The target was a DF family (seleno)protein from Actinomycetes, possibly a single domain of it, with the sequence: MLIQVVYFEGCPNWQITHRRLLTALEATGHAGVTVDLVAVGSPEAAAAAGFAGSPTVLVDGRDLFPDAAPVTELACRVYRSPQGLSGSPSPEVLVAALNDLPTAV

The binder was a nanobody, numbered here sequentially along its chain, and it started as: QVQLVESGGGLVQPGGSLRLSCAASGFTFSDYYFNWYRQVPGQGLEWVTSIHTDGNTYYADSVKGRFTVSRDNPKSTVSLQMNSLKPEDTGVYYCMANSLTDLGEEHWGQGTQVTVSS

A model of the two together, with the target as the first chain:
Amino acid sequence: MLIQVVYFEGCPNWQITHRRLLTALEATGHAGVTVDLVAVGSPEAAAAAGFAGSPTVLVDGRDLFPDAAPVTELACRVYRSPQGLSGSPSPEVLVAALNDLPTAV
Amino acid sequence: QVQLVESGGGLVQPGGSLRLSCAASGFTFSDYYFNWYRQVPGQGLEWVTSIHTDGNTYYADSVKGRFTVSRDNPKSTVSLQMNSLKPEDTGVYYCMANSLTDLGEEHWGQGTQVTVSS
């Protein structure tokens, strides 16, 4: 299982997302799964990396939250949570999404 | 109590200018990076600009060269100078603050309306 956080340096929400993701991975039985940080600096790099706004969380190259439209502009992403809109997935949303993944063999 | 208050919105003609202000209180201002978002009618929430703790600035392509974000740490304010305004800049502008030292803390203002219309 390959997990990536694709980000744009102008949107620092990826840092909090990365922390939440590491905690959620441990809580969902994915401890020891590595998370790659992928910076994008151009629309071309964003398109090649599967970017949908910063931060984007990919699991084996697929967006963990697939309702997002592809975004080639370097921009901050808005996430939906039970508490409203946010610049990062909530810990609860991350845990729920990771629990729907197959356990590593 | 953490509070962000936006001000400076209004009605302006195309090609005009506005300066938005975001007054911050209840936290150590210099530890926070700030974002401006706008709610565009029918399009949802759109990122506009960011200013980091080190003063570096970043802009959405649609506003580059027209908007300038700045921060005044002693006055605990963030400002957004908006020049050459277009009808598509119409929306509610929100200031948002975030910090790595306050894990998971996002603070949003209540917004200020900007209307660009003849």

The site on the target ran from the Phe8–Cys11 loop into a helix bearing Pro12, Asn13, Gln15, Ile16, Arg19 and Arg20, and included the loop segments Glu73–Val78 and Leu85–Gly87. All structures and outcomes below are a structural model's predictions, plausible but untested by experiment.

The first design made two changes in the binder's CDR3, Leu100→Val and Gly104→Ser. Leu100 had rested on the target's Gln15, and the Gly104 backbone had hydrogen-bonded to Arg20. Predicted binding was essentially unchanged. Both new residues only grazed the target, while the binder's Tyr37 gained a hydrogen bond to Asn13, perhaps in compensation.

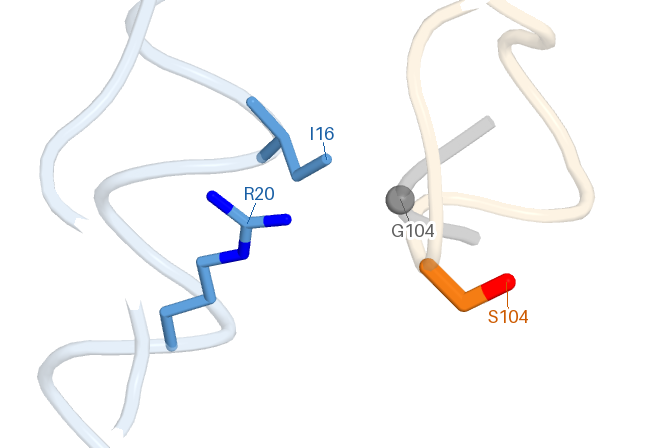
Gly104→Ser beside Ile16 and Arg20, with the old side chain gray, the new one orange and target residues blue. Only one of the repeated predictions is pictured each time, with dashes for its possible hydrogen bonds; the text follows the consensus of the predictions, so the two can differ.

Leu100→Tyr, again in the starting design, put an aromatic ring where leucine had met Gln15. It ranked about level. The tyrosine kept that contact and added a hydrogen bond to Gln15, apparently worth little.

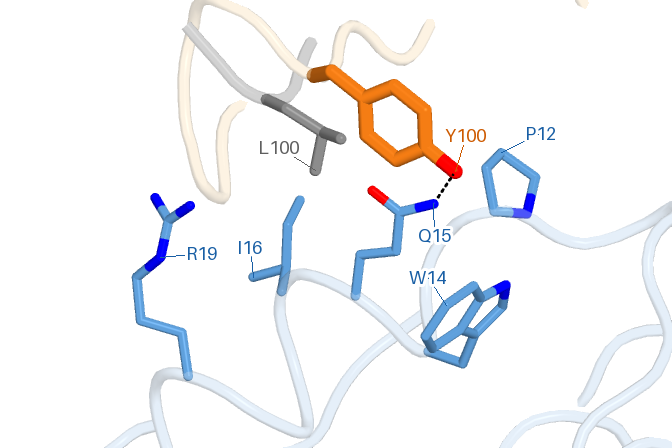
Leu100→Tyr with the target's Pro12, Gln15, Ile16 and Arg19.

Tyr33→Lys in CDR1 came with Ser99→Arg in CDR3. Tyr33 had lain against the target's Pro12 and hydrogen-bonded to Asn13, while Ser99 had brushed Ile16. The pair was predicted to weaken binding greatly, and no reliable complex emerged. Positive charges may suit this largely nonpolar patch poorly.

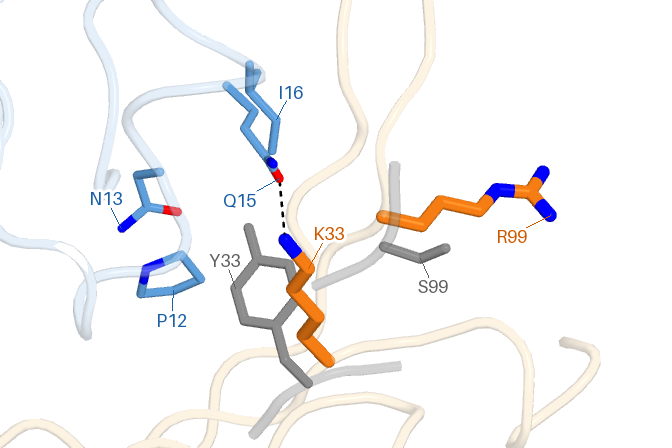
Tyr33→Lys and Ser99→Arg near the target's Pro12, Asn13 and Ile16.

Tyr33→Leu and Tyr58→Gln replaced the ring on Pro12 and a CDR2 ring covering the target's Phe8, Glu9 and Gly10. Predicted affinity fell steeply. The model could not place the binder with confidence, possibly because two broad packing surfaces were lost together.

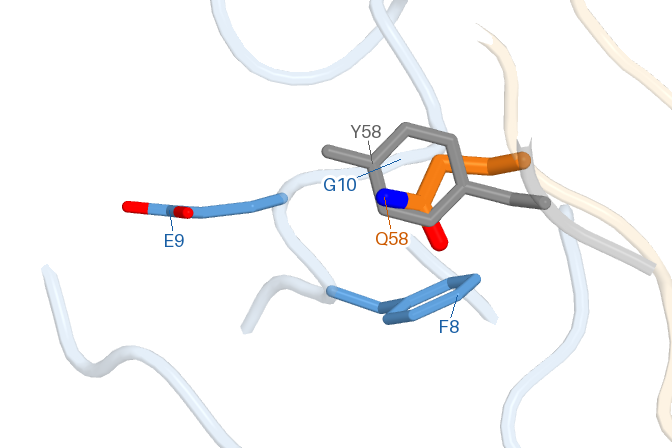
Tyr58→Gln beside the target's Phe8, Glu9 and Gly10.

Glu106→Arg reversed a charge in CDR3, where the glutamate had hydrogen-bonded to the target's Ser86 and the Gly87 backbone. This design ranked far lower, with no dependable binding position. Arginine probably could not reproduce those bonds, and the target's nearby Arg20 may have repelled it.

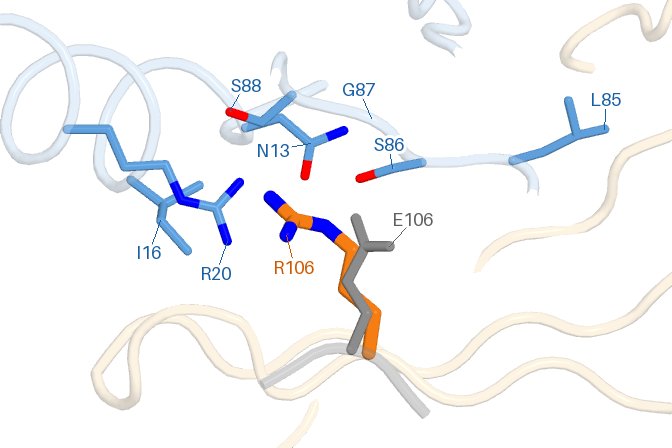
Glu106→Arg with the target's Arg20, Ser86 and Gly87.

His52→Arg in CDR2 was paired with Asn98→Ser in CDR3. His52 had touched Gly10 and Pro12 and hydrogen-bonded to the Gly10 backbone, and Asn98 had bonded to Asn13. Predicted binding stayed about the same. Arg52 bonded to the Glu9 backbone instead and still met Pro12, while Ser98 made no lasting contact, so the Asn98 bond seemed dispensable.

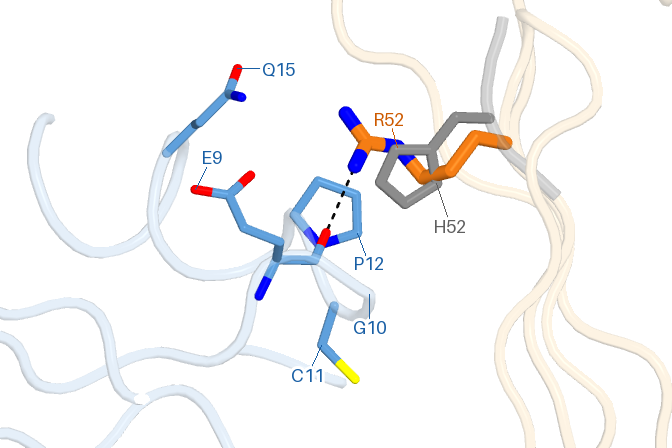
His52→Arg near the target's Glu9, Gly10 and Pro12.

Tyr33→Ile and Ser50→Tyr altered the residue on Pro12 and a CDR2 serine hydrogen-bonded to the Gly10 backbone. Together they were predicted to impair binding severely, leaving the complex uncertain. Either losing the ring at 33 or crowding position 50 could have been responsible.

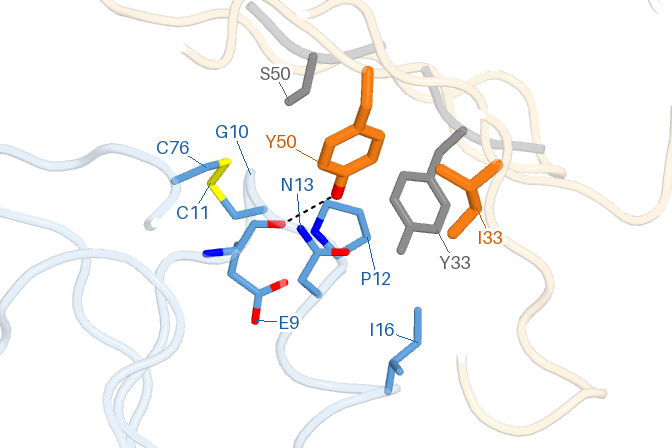
Ser50→Tyr and Tyr33→Ile around the target's Gly10, Pro12 and Asn13.

His52→Val and Asn98→Leu put hydrocarbon in place of the groups bonded to Gly10 and Asn13. The ranking hardly moved. Val52 lost steady contact with the target, but Leu98 settled against Asn13 and Ile16, so new packing may have offset the loss.

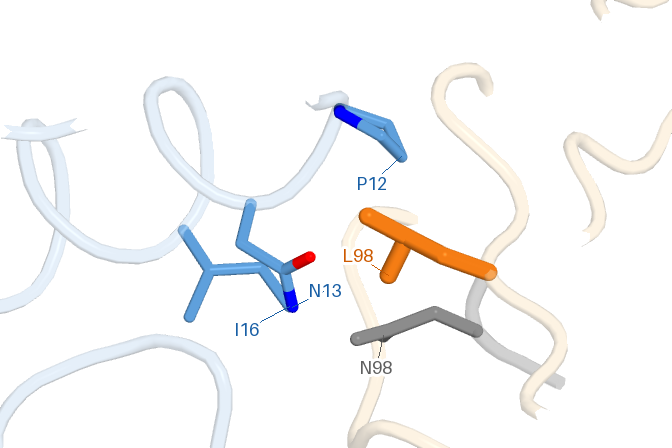
Asn98→Leu with the target's Pro12, Asn13 and Ile16.

Ser50→Val and Glu106→Lys replaced the hydrogen-bond partners of Gly10 and of Ser86 and Gly87. Predicted binding was sharply reduced, and no trustworthy arrangement was found. The earlier arginine result made the positive charge at 106 the likelier cause, though valine was not tested alone.

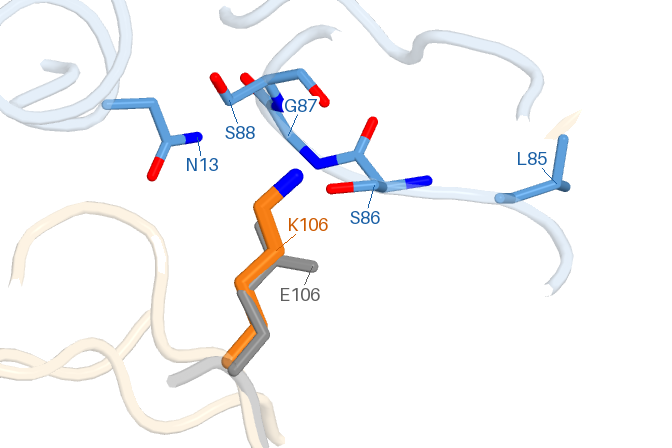
Glu106→Lys, laid onto the earlier design's pose, near the target's Ser86 and Gly87.

Ser50→Ile and Leu100→Thr changed the serine bonded to Gly10 and the leucine on Gln15. This combination was predicted to strengthen binding and became the best design so far. Ile50 lay against Gly10 and Pro12, while Thr100 had no stable contact. The binder's framework Trp108 also engaged Leu85, through packing and a backbone hydrogen bond. The added nonpolar contact plausibly helped, although neither change was isolated.

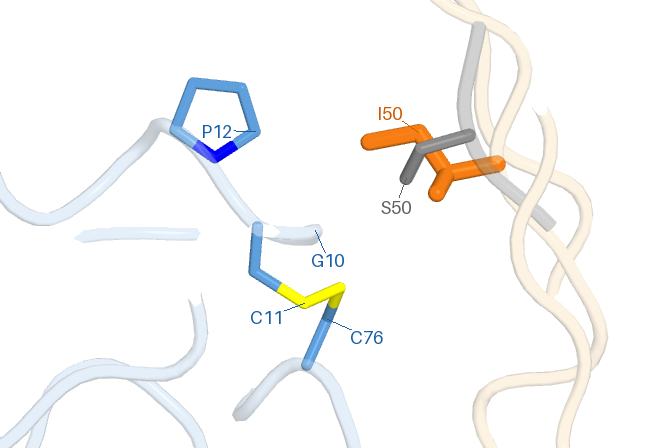
Ser50→Ile among the target's Gly10, Pro12 and Cys76.

On that base came Asn98→Phe and Thr100→Leu, at residues that now scarcely reached Asn13 and had no steady contact, respectively. Predicted affinity rose, and both changes were carried forward. Phe98 covered Pro12 and Asn13, while the restored Leu100 now met Pro12 and Ile16 and bonded through its backbone to Arg19. Burying more of this helix probably outweighed the loss of the hydrogen bond from the binder's Tyr33 to Asn13.

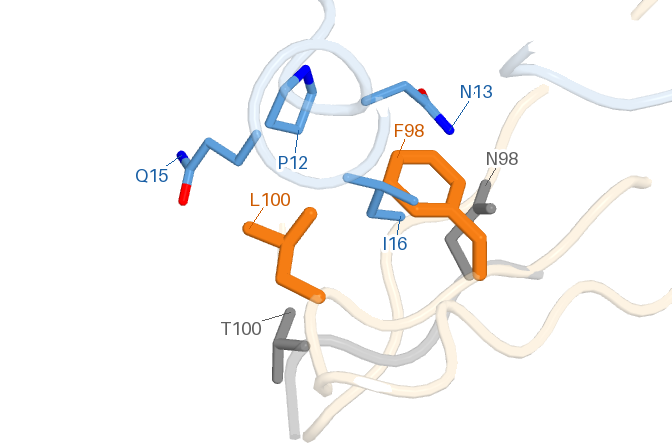
Thr100→Leu and Asn98→Phe by the target's Pro12, Asn13 and Ile16.

His52→Leu alone replaced the histidine that touched Gly10 and bonded to its backbone. It ranked far below the best design so far. Leu52 contacted Pro12 but could not form that bond. Since valine had been tolerated alongside Leu98, the bond's importance may have depended on the surrounding residues.

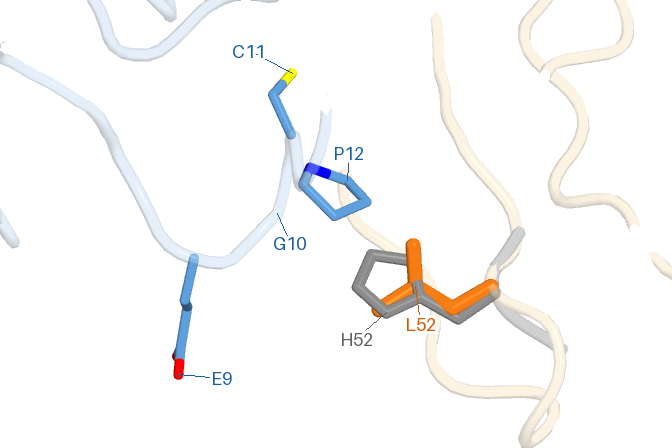
His52→Leu near the target's Gly10 and Pro12.

Tyr58→Lys and Asp102→Val changed the ring over Phe8, Glu9 and Gly10 and a CDR3 aspartate salt-bridged to the target's Arg19. Predicted binding was reduced. Lys58 still touched Phe8 and Gly10 and formed a salt bridge with Glu9, while Val102 had no persistent contact. The new charge pair apparently did not repay the loss of the ring and the old pair.

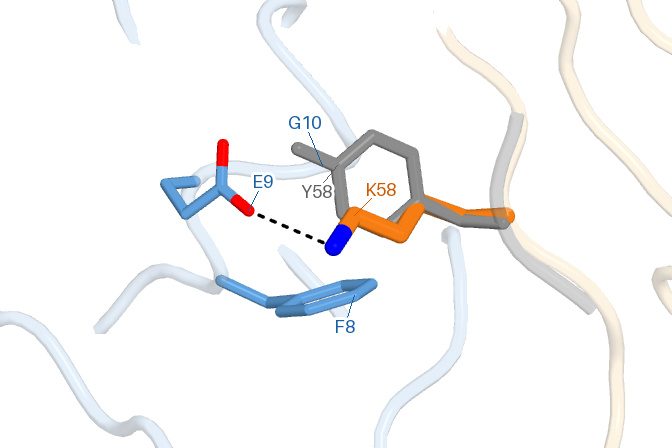
Tyr58→Lys beside the target's Phe8, Glu9 and Gly10.

Tyr58→Lys was next combined with Glu106→Leu, at the glutamate bonded to Ser86 and Gly87. Predicted affinity fell a long way, and the model settled on no clear complex. Leucine's inability to hydrogen-bond with Ser86 may have compounded the loss of the ring.

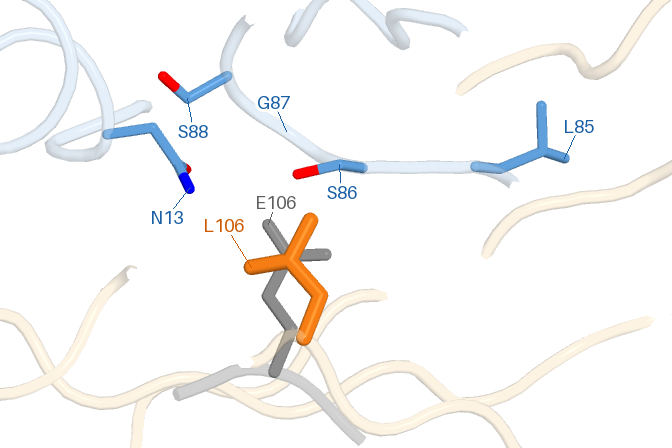
Glu106→Leu, laid onto the earlier design's pose, near the target's Ser86 and Gly87.

Tyr58→Ile by itself put a branched side chain where the ring had spanned Phe8 to Gly10. It was predicted to impair binding. Ile58 retained Phe8 and Gly10 but missed Glu9, suggesting that a broad, flat ring fitted this loop better.

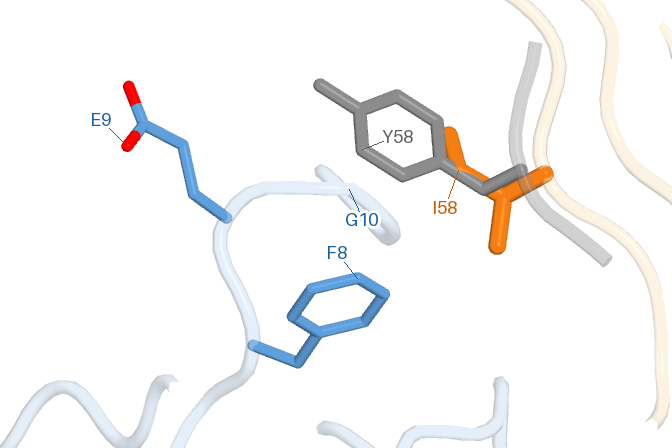
Tyr58→Ile with the target's Phe8, Glu9 and Gly10.

Glu106→Thr shortened and neutralized the partner of Ser86 and Gly87. Predicted binding was improved, making this the best design so far. Thr106 gave up Gly87 but still touched and hydrogen-bonded to Ser86, and the binder's Tyr37 gained a bond to the Cys76 backbone. The position seemed to need a suitable partner for Ser86 more than a negative charge.

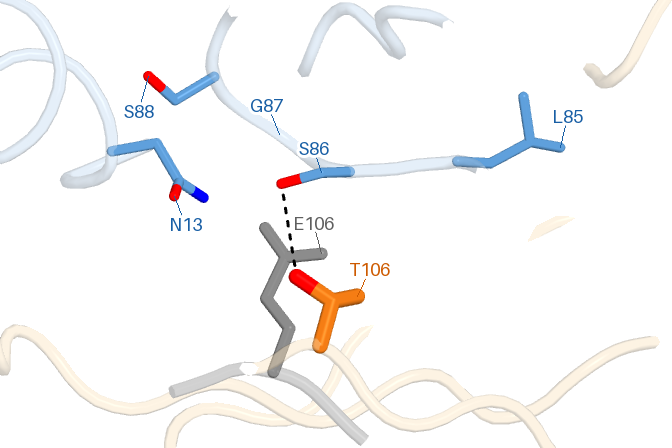
Glu106→Thr near the target's Leu85, Ser86 and Gly87.

With Thr106 in place, Ile50→Phe was tried with Thr101→Ile. Ile50 had by then only light contact with Gly10, Pro12 and Cys76, and Thr101 in CDR3 had skimmed Arg19. The design ranked much lower and had no convincing placement. As with tyrosine earlier, a ring may have been too bulky at 50, though Ile101 could also have contributed.

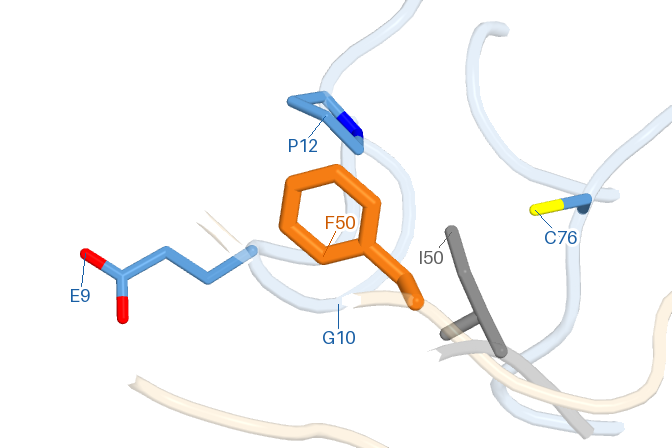
Ile50→Phe among the target's Gly10, Pro12 and Cys76.

Tyr33→Arg and Thr101→Ile replaced the ring on Pro12 and the threonine near Arg19. They were predicted to weaken binding drastically, and the complex was left unresolved. Losing the ring's stacking on proline would fit the other changes at 33, but Ile101 had also appeared in the previous design.

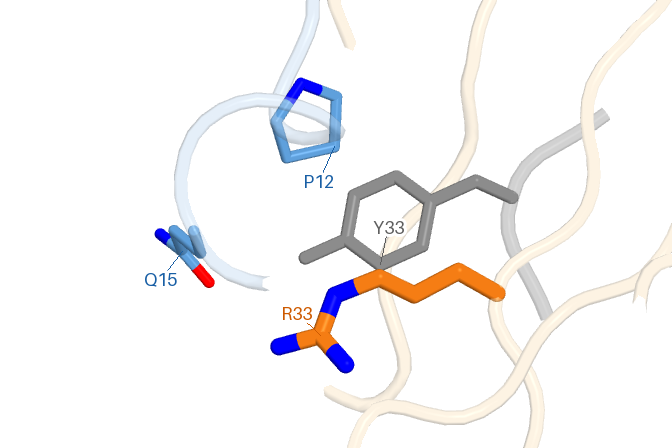
Tyr33→Arg near the target's Pro12 and Gln15.

Tyr58→Ile was repeated in the design carrying Thr106, again removing the ring from Phe8, Glu9 and Gly10. Predicted affinity fell heavily, this time without a credible complex. That supported the ring's importance, though the contacts did not explain the larger penalty.

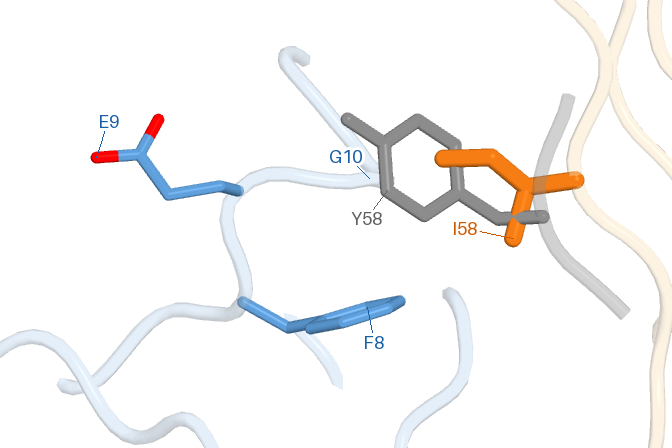
Tyr58→Ile against the target's Phe8, Glu9 and Gly10.

The best design overall carried Ser50→Ile, Asn98→Phe and Glu106→Thr. It ranked far higher than the start, with a confidently predicted interface, and its sequence was: QVQLVESGGGLVQPGGSLRLSCAASGFTFSDYYFNWYRQVPGQGLEWVTIIHTDGNTYYADSVKGRFTVSRDNPKSTVSLQMNSLKPEDTGVYYCMAFSLTDLGETHWGQGTQVTVSS

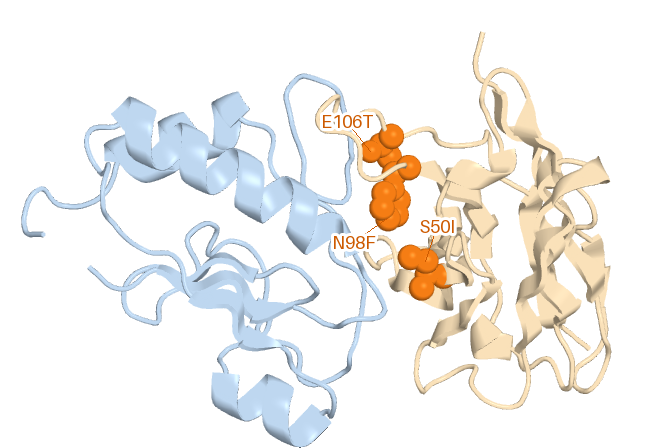
The final complex, with the target pale blue, the binder pale orange and side chains that differ from the start as orange spheres.

Overall, the predictions favored covering the target's Pro12 and its helix with aromatic and aliphatic side chains, namely the binder's Tyr33, Phe98 and Leu100. The Phe8–Gly10 loop was best served by a flat ring at 58, a backbone hydrogen bond from His52 and a moderately sized nonpolar residue at 50. The target's Ser86 favored a small hydroxyl partner at 106. The binder's framework residues Tyr37, Trp47 and Trp108, never varied, completed the modelled interface along Ala75, Cys76, Val78 and Leu85.

The predictions argued against positive charge at 106, leucine at 52 and removing the ring at 58. Replacing Tyr33, placing a ring at 50, leucine at 106 and isoleucine at 101 also looked unfavorable, although each was seen only alongside another change.